An antibody Fv against a DUF6514 family protein

The starting design is an antibody Fv set against the strands and neighbouring loops of a DUF6514 family protein from Cellulosilyticum. Nothing was measured at the bench: all structures and effects on binding are computed.

Target sequence: MTIEKVLVGKNDLPLGTVNYYMIKKLGYYGEDFYGVEVAESSSDQMTSHIEYFSENAAEANELVTALYKNSVSGVHLQEVIDELIH

Starting design: VH: EVKLLESGPGLVAPSESLSITCTISGFSLTLNDVSWIRQPPGKGLEWLGVIFLTGSTKFNSLFKSRLSITRDNSKSQVFLEMDSLQTDDTAMYYCAKIDEDALPLYWGQGTSVTVSS VL: EIVMTQSPKFMSTSIGDRVNITCKATQNVDDYVTWYQQKPGQSPQALIFLASNRHTGVPARFTGSGSGTDFTLTINNVKSEDLADYFCLQAKTLPLTFGSGTKLEIK

Predicted complex (target, then binder):
């Protein structure tokens, strides 16, 4: 039930700041679920996009780092992850 | 509004394979788990398996060797495949959304599968 | 596997009556129990989740109680539309397991 969240990287862009977090959720049956949160903020709005995609911490960190390095936007998050993992 | 809709073949010959599609709306497959459950005529409900928000799966051991659960997140679809069907696999097949507390609160209408020659 | 023993199997009742349906788990499931109603020809509909919380749109005459191993669904002031099968589910451990069901008939 507890979600853990660690900042992996931040991009300061013309439209505002984008933060990339690695997140962890405990499964009810003993799983560790890892994902990403892309938090986008501007002067007048903040949005958040969340995707879980792995049970492996190292795999998740690598993918979140890649999303950060390529400045992947929250609205494209699901499709980019699907292409990278699936 | 959370919706799930099952679509399957209706009639399947013995020893053949079953494929059922669960099309969902009102929630994200990458944020929620989906379970498959069946109900044979005049019998109780049987849990078949779950696909977790990460795409990993767990199956009821009674069916594990015959089942596959996969998904296509971009199409908002979950797929159930079952091999080597026999007449006692005749049932109503349901998909259900698992909520935050691991509970299947939203069910599809079900699709009827009859295994007969 | 956790077995959910449900009773009674059949219940014949009159409009306005109070009905109790029980499920007993073979081991502790905390409050991870859901009660379902299944009207003839329909899919299961959640009534009560987490043992005691009414699902959206469920009338107040449906109540759930219990924790651990013993659970009760109570239907107060039974109405003709309550003709259905009722069953419990535990979700504490996989595999998910269901009670065998209670057929409620209205005299």
């Amino acid at each position: 039930m507890t979600i853990e969240k660690v900042l992996v990287g931040k991009n300061d862009l013309p439209l505002g700041t984008v933060n990339y977090y690695m997140i962890k959720k405990l499964g009810y049956y003993g799983e560790d679920f890892y994902g990403v949160e892309v938090a986008e903020s501007s002067s007048d709005q903040m949005t958040s996009h969340i995707e879980y995609f792995s049970e492996n911490a190292a795999e998740a960190n690598e993918l979140v780092t890649a999303l950060y390095k390529n400045s992947v936007s929250g609205v494209h998050l699901q499709e980019v992850i699907d292409e990278l993992i699936h | 509004e959370v919706k799930l809709l099952e679509s399957g073949p209706g009639l399947v010959a013995p020893s053949e394979s079953l494929s059922i599609t669960c099309t969902i709306s009102g929630f994200s497959l990458t944020l929620n788990d989906v379970s498959w459950i069946r109900q044979p005529p005049g019998k109780g409900l049987e849990w078949l398996g779950v696909i977790f928000l990460t795409g990993s799966t767990k199956f009821n051991s009674l069916f594990k060797s015959r089942l596959s659960i996969t998904r296509d997140n971009s199409k908002s679809q979950v797929f159930l495949e079952m091999d080597s069907l026999q007449t006692d696999d005749t049932a109503m097949y349901y998909c259900a959304k698992i909520d935050e507390d691991a509970l299947p609160l939203y069910w599809g209408q079900g699709t009827s599968v009859t295994v007969s020659s | 596997e956790i077995v959910m023993t449900q009773s009674p199997k059949f219940m014949s009742t009159s409009i306005g009556d109070r009905v109790n349906i029980t499920c007993k788990a073979t081991q502790n499931v905390d409050d991870y129990v859901t009660w379902y109603q299944q009207k003839p020809g329909q899919s299961p509909q959640a009534l009560i989740f987490l043992a005691s919380n009414r699902h959206t749109g469920v009338p107040a005459r449906f109540t759930g109680s219990g924790s651990g191993t013993d659970f009760t669904l109570t239907i107060n002031n039974v109405k003709s539309e309550d003709l259905a099968d009722y069953f419990c589910l535990q979700a504490k451990t996989l595999p998910l397991t269901f009670g065998s069901g209670t057929k409620l008939e209205i005299k």

Numbering runs sequentially along each chain, and antibody residues are marked heavy or light. In CDR-H2, heavy Phe52, Leu53 and Thr54 gather around target Phe33, while heavy Ser56 hydrogen-bonds to target Glu55 and heavy Lys58 forms a salt bridge with target Glu31. Heavy Thr30 and Leu31 lie along target Ile50 to Tyr52, and heavy Asn73, in the framework, hydrogen-bonds to target Asp82. CDR-H3 and CDR-L3 meet the target loop carrying Tyr28 and Tyr29. Each mutant is compared with its parent, the best design so far.

1. Heavy p.Leu31His + light p.Lys92Arg + light p.Leu94Asp gives a far poorer predicted binder. In the parent, heavy Leu31 rests on target Ile50 and Tyr52, and light Leu94 on target Tyr29, which light Lys92 only grazes. The mutant cannot be placed reliably. Making both leucines polar may cost hydrophobic contact, but no substitution is tested alone.

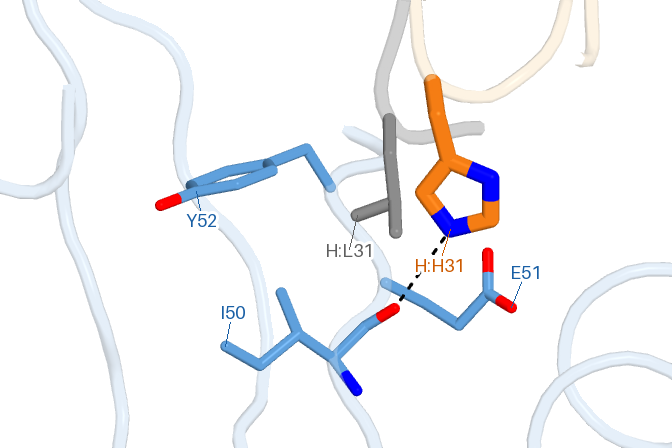
Heavy p.Leu31His, with the old side chain gray, the new one orange, and target Ile50, Glu51 and Tyr52 blue. Dashes in these pictures mark polar contacts in a single prediction; a bond that most other predictions lack is treated as absent in the text.

2. With heavy p.Ala102Glu, the modelled interaction gets much weaker. The CDR-H3 alanine sits against target Tyr28, whereas the glutamate makes a backbone hydrogen bond to it instead. A long, negatively charged side chain probably suits this spot beside an aromatic ring poorly.

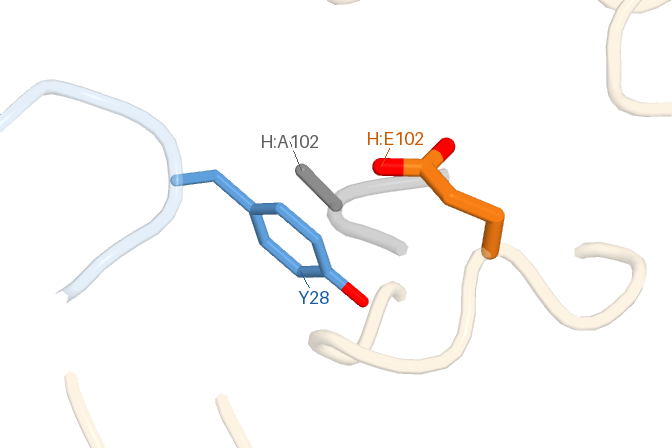
Heavy p.Ala102Glu beside target Tyr28, with the old binder laid onto the new pose.

3. Heavy p.Phe52Ile + heavy p.Asp101Asn + light p.Leu96Val is far inferior by the score. Heavy Phe52 originally touches target Tyr29, Glu31 and Phe33, while the other two residues merely brush the target's tyrosine loop. Losing the ring is therefore the natural suspect, though there is no dependable mutant structure to confirm it.

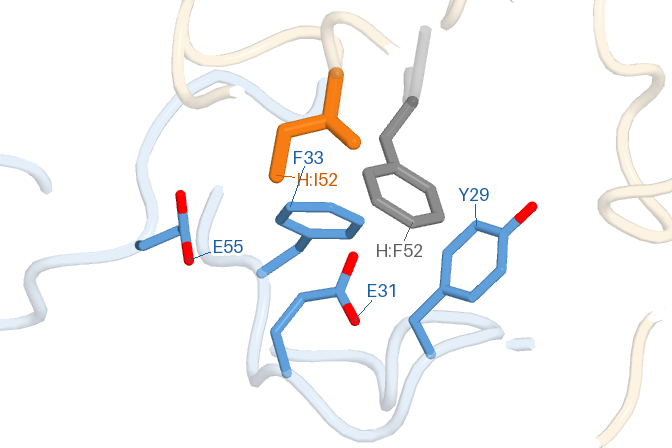
Heavy p.Phe52Ile among target Tyr29, Glu31, Phe33 and Glu55.

4. After heavy p.Leu31Ile + heavy p.Phe52Leu, the modelled interface deteriorates sharply. Both side chains stay hydrophobic but change shape, at positions that meet target Ile50 and Tyr52 and the Phe33 patch, respectively. Their new contacts are uncertain, but the result suggests that hydrophobicity alone is not enough.

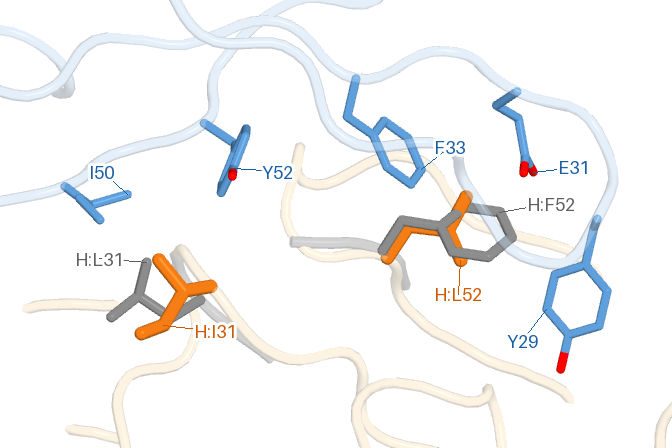
Heavy p.Leu31Ile + heavy p.Phe52Leu with target Tyr29, Glu31, Phe33, Ile50 and Tyr52.

5. Heavy p.Ala102Thr + light p.Lys92Asn + light p.Leu94Tyr is a much poorer predicted binder. All three positions face target Tyr28 or Tyr29 in the parent. The bulkier threonine and tyrosine might crowd this loop, although no trustworthy arrangement emerges for the mutant.

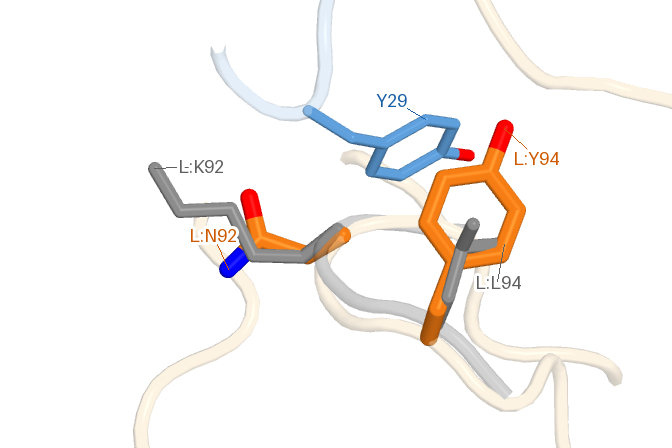
Light p.Lys92Asn + light p.Leu94Tyr near target Tyr29, with the mutant laid onto the parent's pose.

6. With heavy p.Thr54Val + light p.Ala91Ser, the modelled interface improves, and this mutant becomes the parent. Heavy Val54 covers target Phe33, Tyr52, Phe53 and Ser54, as threonine did, and light Ser91 keeps the backbone hydrogen bond to target Tyr29. Elsewhere, heavy Thr30 loses its packing against target Glu51. These contacts do not explain the gain. Exchanging threonine's hydroxyl for a methyl may suit the largely aromatic patch, but either substitution could be responsible.

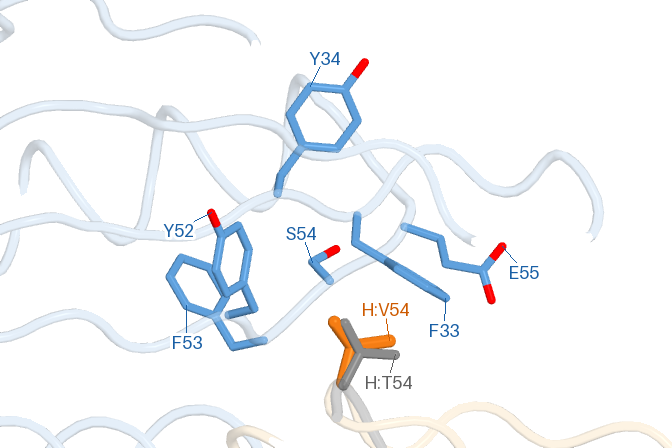
Heavy p.Thr54Val against target Phe33, Tyr52, Phe53 and Ser54.

7. Heavy p.Phe52Ser makes the modelled interaction weaker. Phenylalanine spans target Glu31 and Phe33 in this parent, while serine reaches only Phe33. Because the substitution stands alone, it shows that this position matters, probably because the broad ring covers surface that a small polar group cannot.

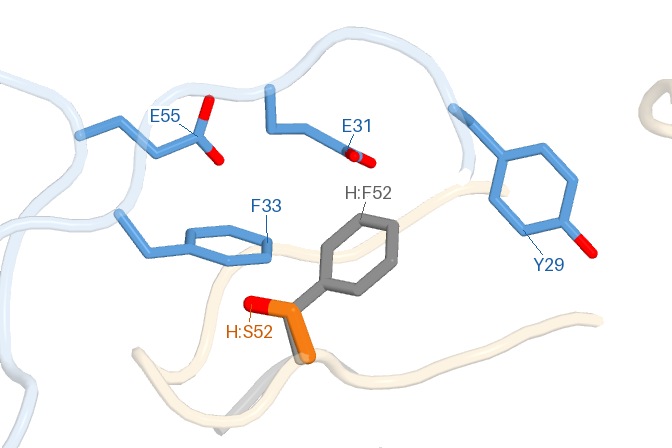
Heavy p.Phe52Ser with target Tyr29, Glu31, Phe33 and Glu55.

8. Heavy p.Phe52Leu + heavy p.Val54Thr proves greatly inferior by the score. Both parent residues lean on target Phe33, and where the mutant sits is unresolved. Removing a ring while restoring a hydroxyl plausibly erodes the same nonpolar cluster from two sides.

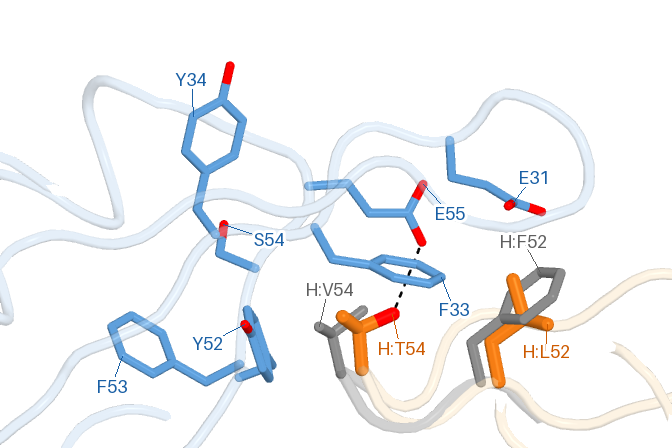
Heavy p.Phe52Leu + heavy p.Val54Thr near target Glu31, Phe33, Tyr52 and Phe53.

9. With heavy p.Phe52Leu + heavy p.Ser56Asn + light p.Ser91Ala, the modelled interface deteriorates badly. Heavy Leu52 still meets target Glu31 and Phe33, and heavy Asn56 keeps a hydrogen bond to target Glu55 but loses serine's packing there. Light Ala91 only skims the tyrosine loop, without the backbone bond to target Tyr29. Alanine makes that bond in the starting design, so its loss may reflect a shift of the whole Fv.

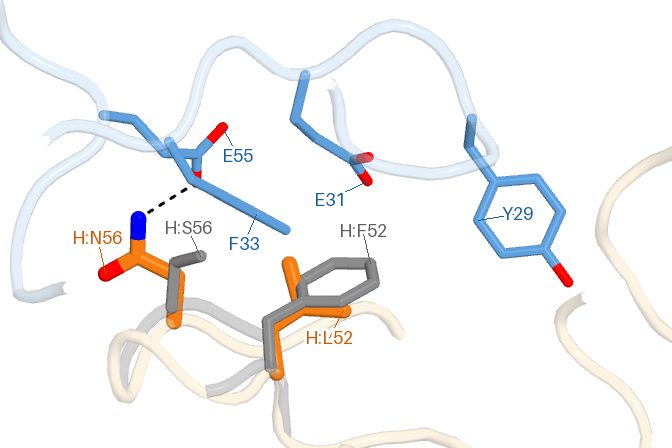
Heavy p.Phe52Leu + heavy p.Ser56Asn beside target Tyr29, Glu31, Phe33 and Glu55.

10. Heavy p.Thr30Trp yields a better predicted binder and is carried forward. The CDR-H1 threonine hydrogen-bonds to target Glu51 and touches target Gln78. Tryptophan gives up that bond and lies across the target's helical Gln78, Ile81 and Asp82. The wider surface of the indole ring appears to outweigh the lost polar contact.

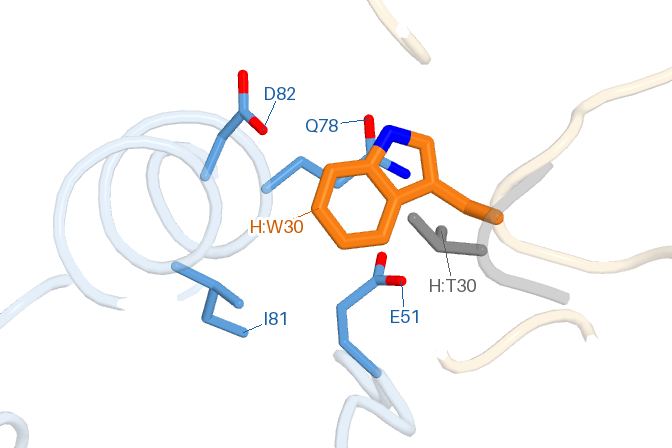
Heavy p.Thr30Trp with target Glu51, Gln78, Ile81 and Asp82.

11. Heavy p.Asp33Ser + heavy p.Ala102Ser + light p.Tyr32Arg leaves the modelled interaction essentially unchanged, so the parent stays. Heavy position 33 has no lasting target contact with either side chain. Heavy Ser102 keeps alanine's contacts with target Tyr28 and Tyr29, and light Arg32, in CDR-L1, rests on target Tyr28 as tyrosine did.

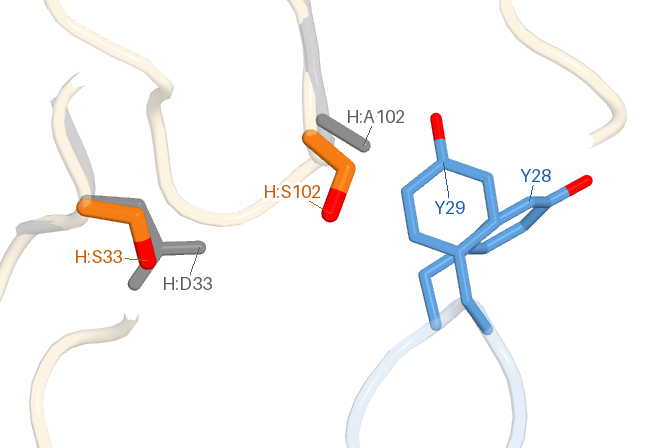
Heavy p.Asp33Ser + heavy p.Ala102Ser, shown with target Tyr28 and Tyr29.

12. Heavy p.Leu31Ala + heavy p.Ala102Ser + light p.Tyr32Arg is superior by the score and becomes the parent. Heavy Leu31 no longer has a steady target contact by this stage, and alanine makes none. Heavy Ser102 retains target Tyr28 but not Tyr29, while light Arg32 adds a hydrogen bond to its packing against target Tyr28. Elsewhere, heavy Trp30 gains a hydrogen bond to target Gln78, and heavy Leu53 reaches target Lys25. The difference from mutant 11 lies in trimming heavy Leu31 and keeping heavy Asp33, which may let neighbouring residues settle more favorably.

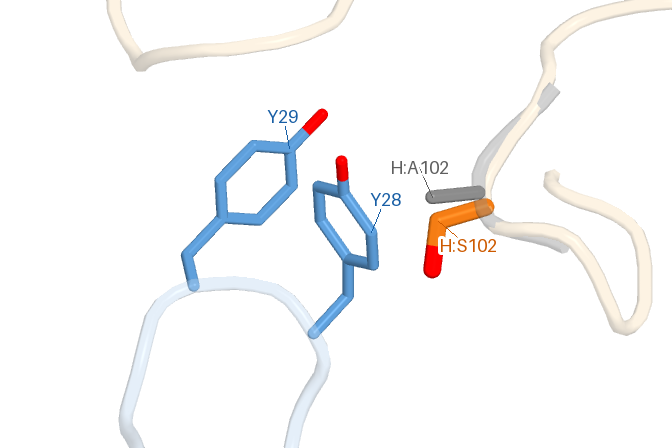
Heavy p.Ala102Ser beside target Tyr28 and Tyr29.

13. With heavy p.Val54Glu + heavy p.Ser56Tyr + light p.Leu96Asp, the modelled interaction gets far weaker. In the parent, heavy Val54 occupies the aromatic patch, heavy Ser56 bonds to target Glu55, and light Leu96 grazes target Tyr29. The mutant has no reliable placement. Burying a charge in the patch would probably be costly, though the other substitutions may also contribute.

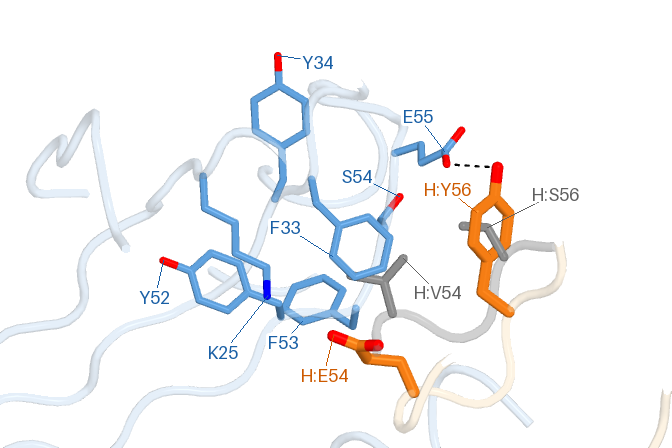
Heavy p.Val54Glu + heavy p.Ser56Tyr with target Phe33, Tyr52, Phe53, Ser54 and Glu55.

14. Heavy p.Leu53Trp + light p.Thr93Met produces a far poorer predicted binder. Heavy Leu53 fits among target Lys25, Phe33 and Tyr52, whereas light Thr93 hardly reaches target Tyr29. Tryptophan may be too large for that space, but the mutant's geometry is too uncertain to tell.

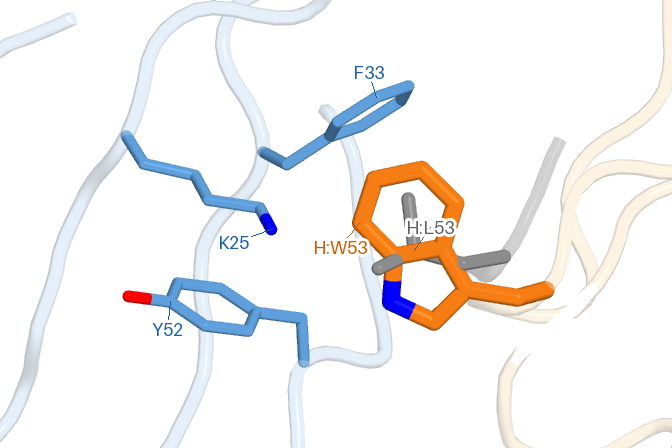
Heavy p.Leu53Trp among target Lys25, Phe33 and Tyr52.

15. After heavy p.Trp30Phe + heavy p.Phe52Leu + heavy p.Ser56Lys, the modelled interface deteriorates severely. Heavy Phe30 still touches target Glu51, Gln78 and Asp82, but loses Ile81 and, lacking the indole NH, the hydrogen bond to Gln78. Heavy Leu52 keeps target Glu31 and Phe33, and heavy Lys56 replaces the hydrogen bond to target Glu55 with a salt bridge. That charge pair does not rescue the combination, whose smaller side chains at heavy 30 and 52 may fit less well.

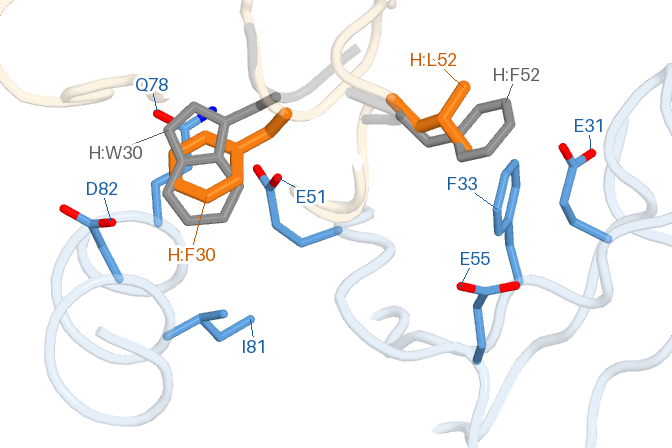
Heavy p.Trp30Phe + heavy p.Phe52Leu with target Glu31, Phe33, Glu51, Gln78, Ile81 and Asp82.

The best design is mutant 12, a far better predicted binder than the start, with a confidently modelled interface. It carries heavy p.Thr30Trp + heavy p.Leu31Ala + heavy p.Thr54Val + heavy p.Ala102Ser + light p.Tyr32Arg + light p.Ala91Ser.

Final design: VH: EVKLLESGPGLVAPSESLSITCTISGFSLWANDVSWIRQPPGKGLEWLGVIFLVGSTKFNSLFKSRLSITRDNSKSQVFLEMDSLQTDDTAMYYCAKIDEDSLPLYWGQGTSVTVSS VL: EIVMTQSPKFMSTSIGDRVNITCKATQNVDDRVTWYQQKPGQSPQALIFLASNRHTGVPARFTGSGSGTDFTLTINNVKSEDLADYFCLQSKTLPLTFGSGTKLEIK

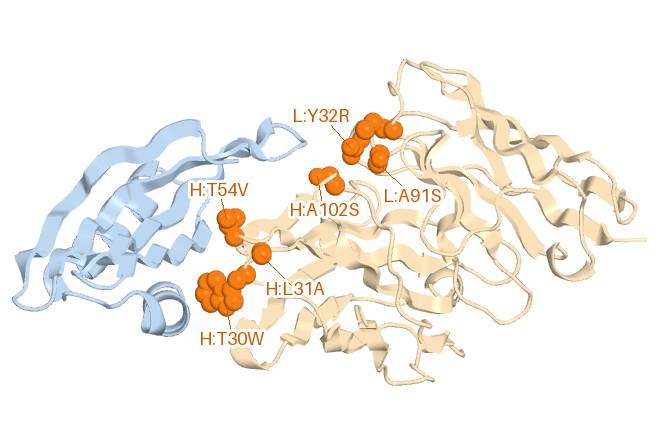
The final complex, with the target pale blue, the binder pale orange, and side chains that differ from the start as orange spheres.

For this target, the predictions favor a hydrophobic CDR-H2 centre around target Phe33 and Tyr52: an aromatic ring at heavy 52 and moderately sized aliphatic side chains at heavy 53 and 54. Beside it, heavy Ser56 and Lys58 supply polar partners for target Glu55 and Glu31. Tryptophan at heavy 30 extends the interface across the target's helix. At target Tyr28 and Tyr29, the favored design combines small residues at heavy 102 and light 91 with light Arg32 and Leu94.

The clearest things to avoid are serine at heavy 52 and glutamate at heavy 102. Aliphatic replacements for heavy Phe52, extra bulk at heavy 53, and acidic residues at heavy 54 or light 94 and 96 also look unfavorable, though that evidence comes only from combined substitutions.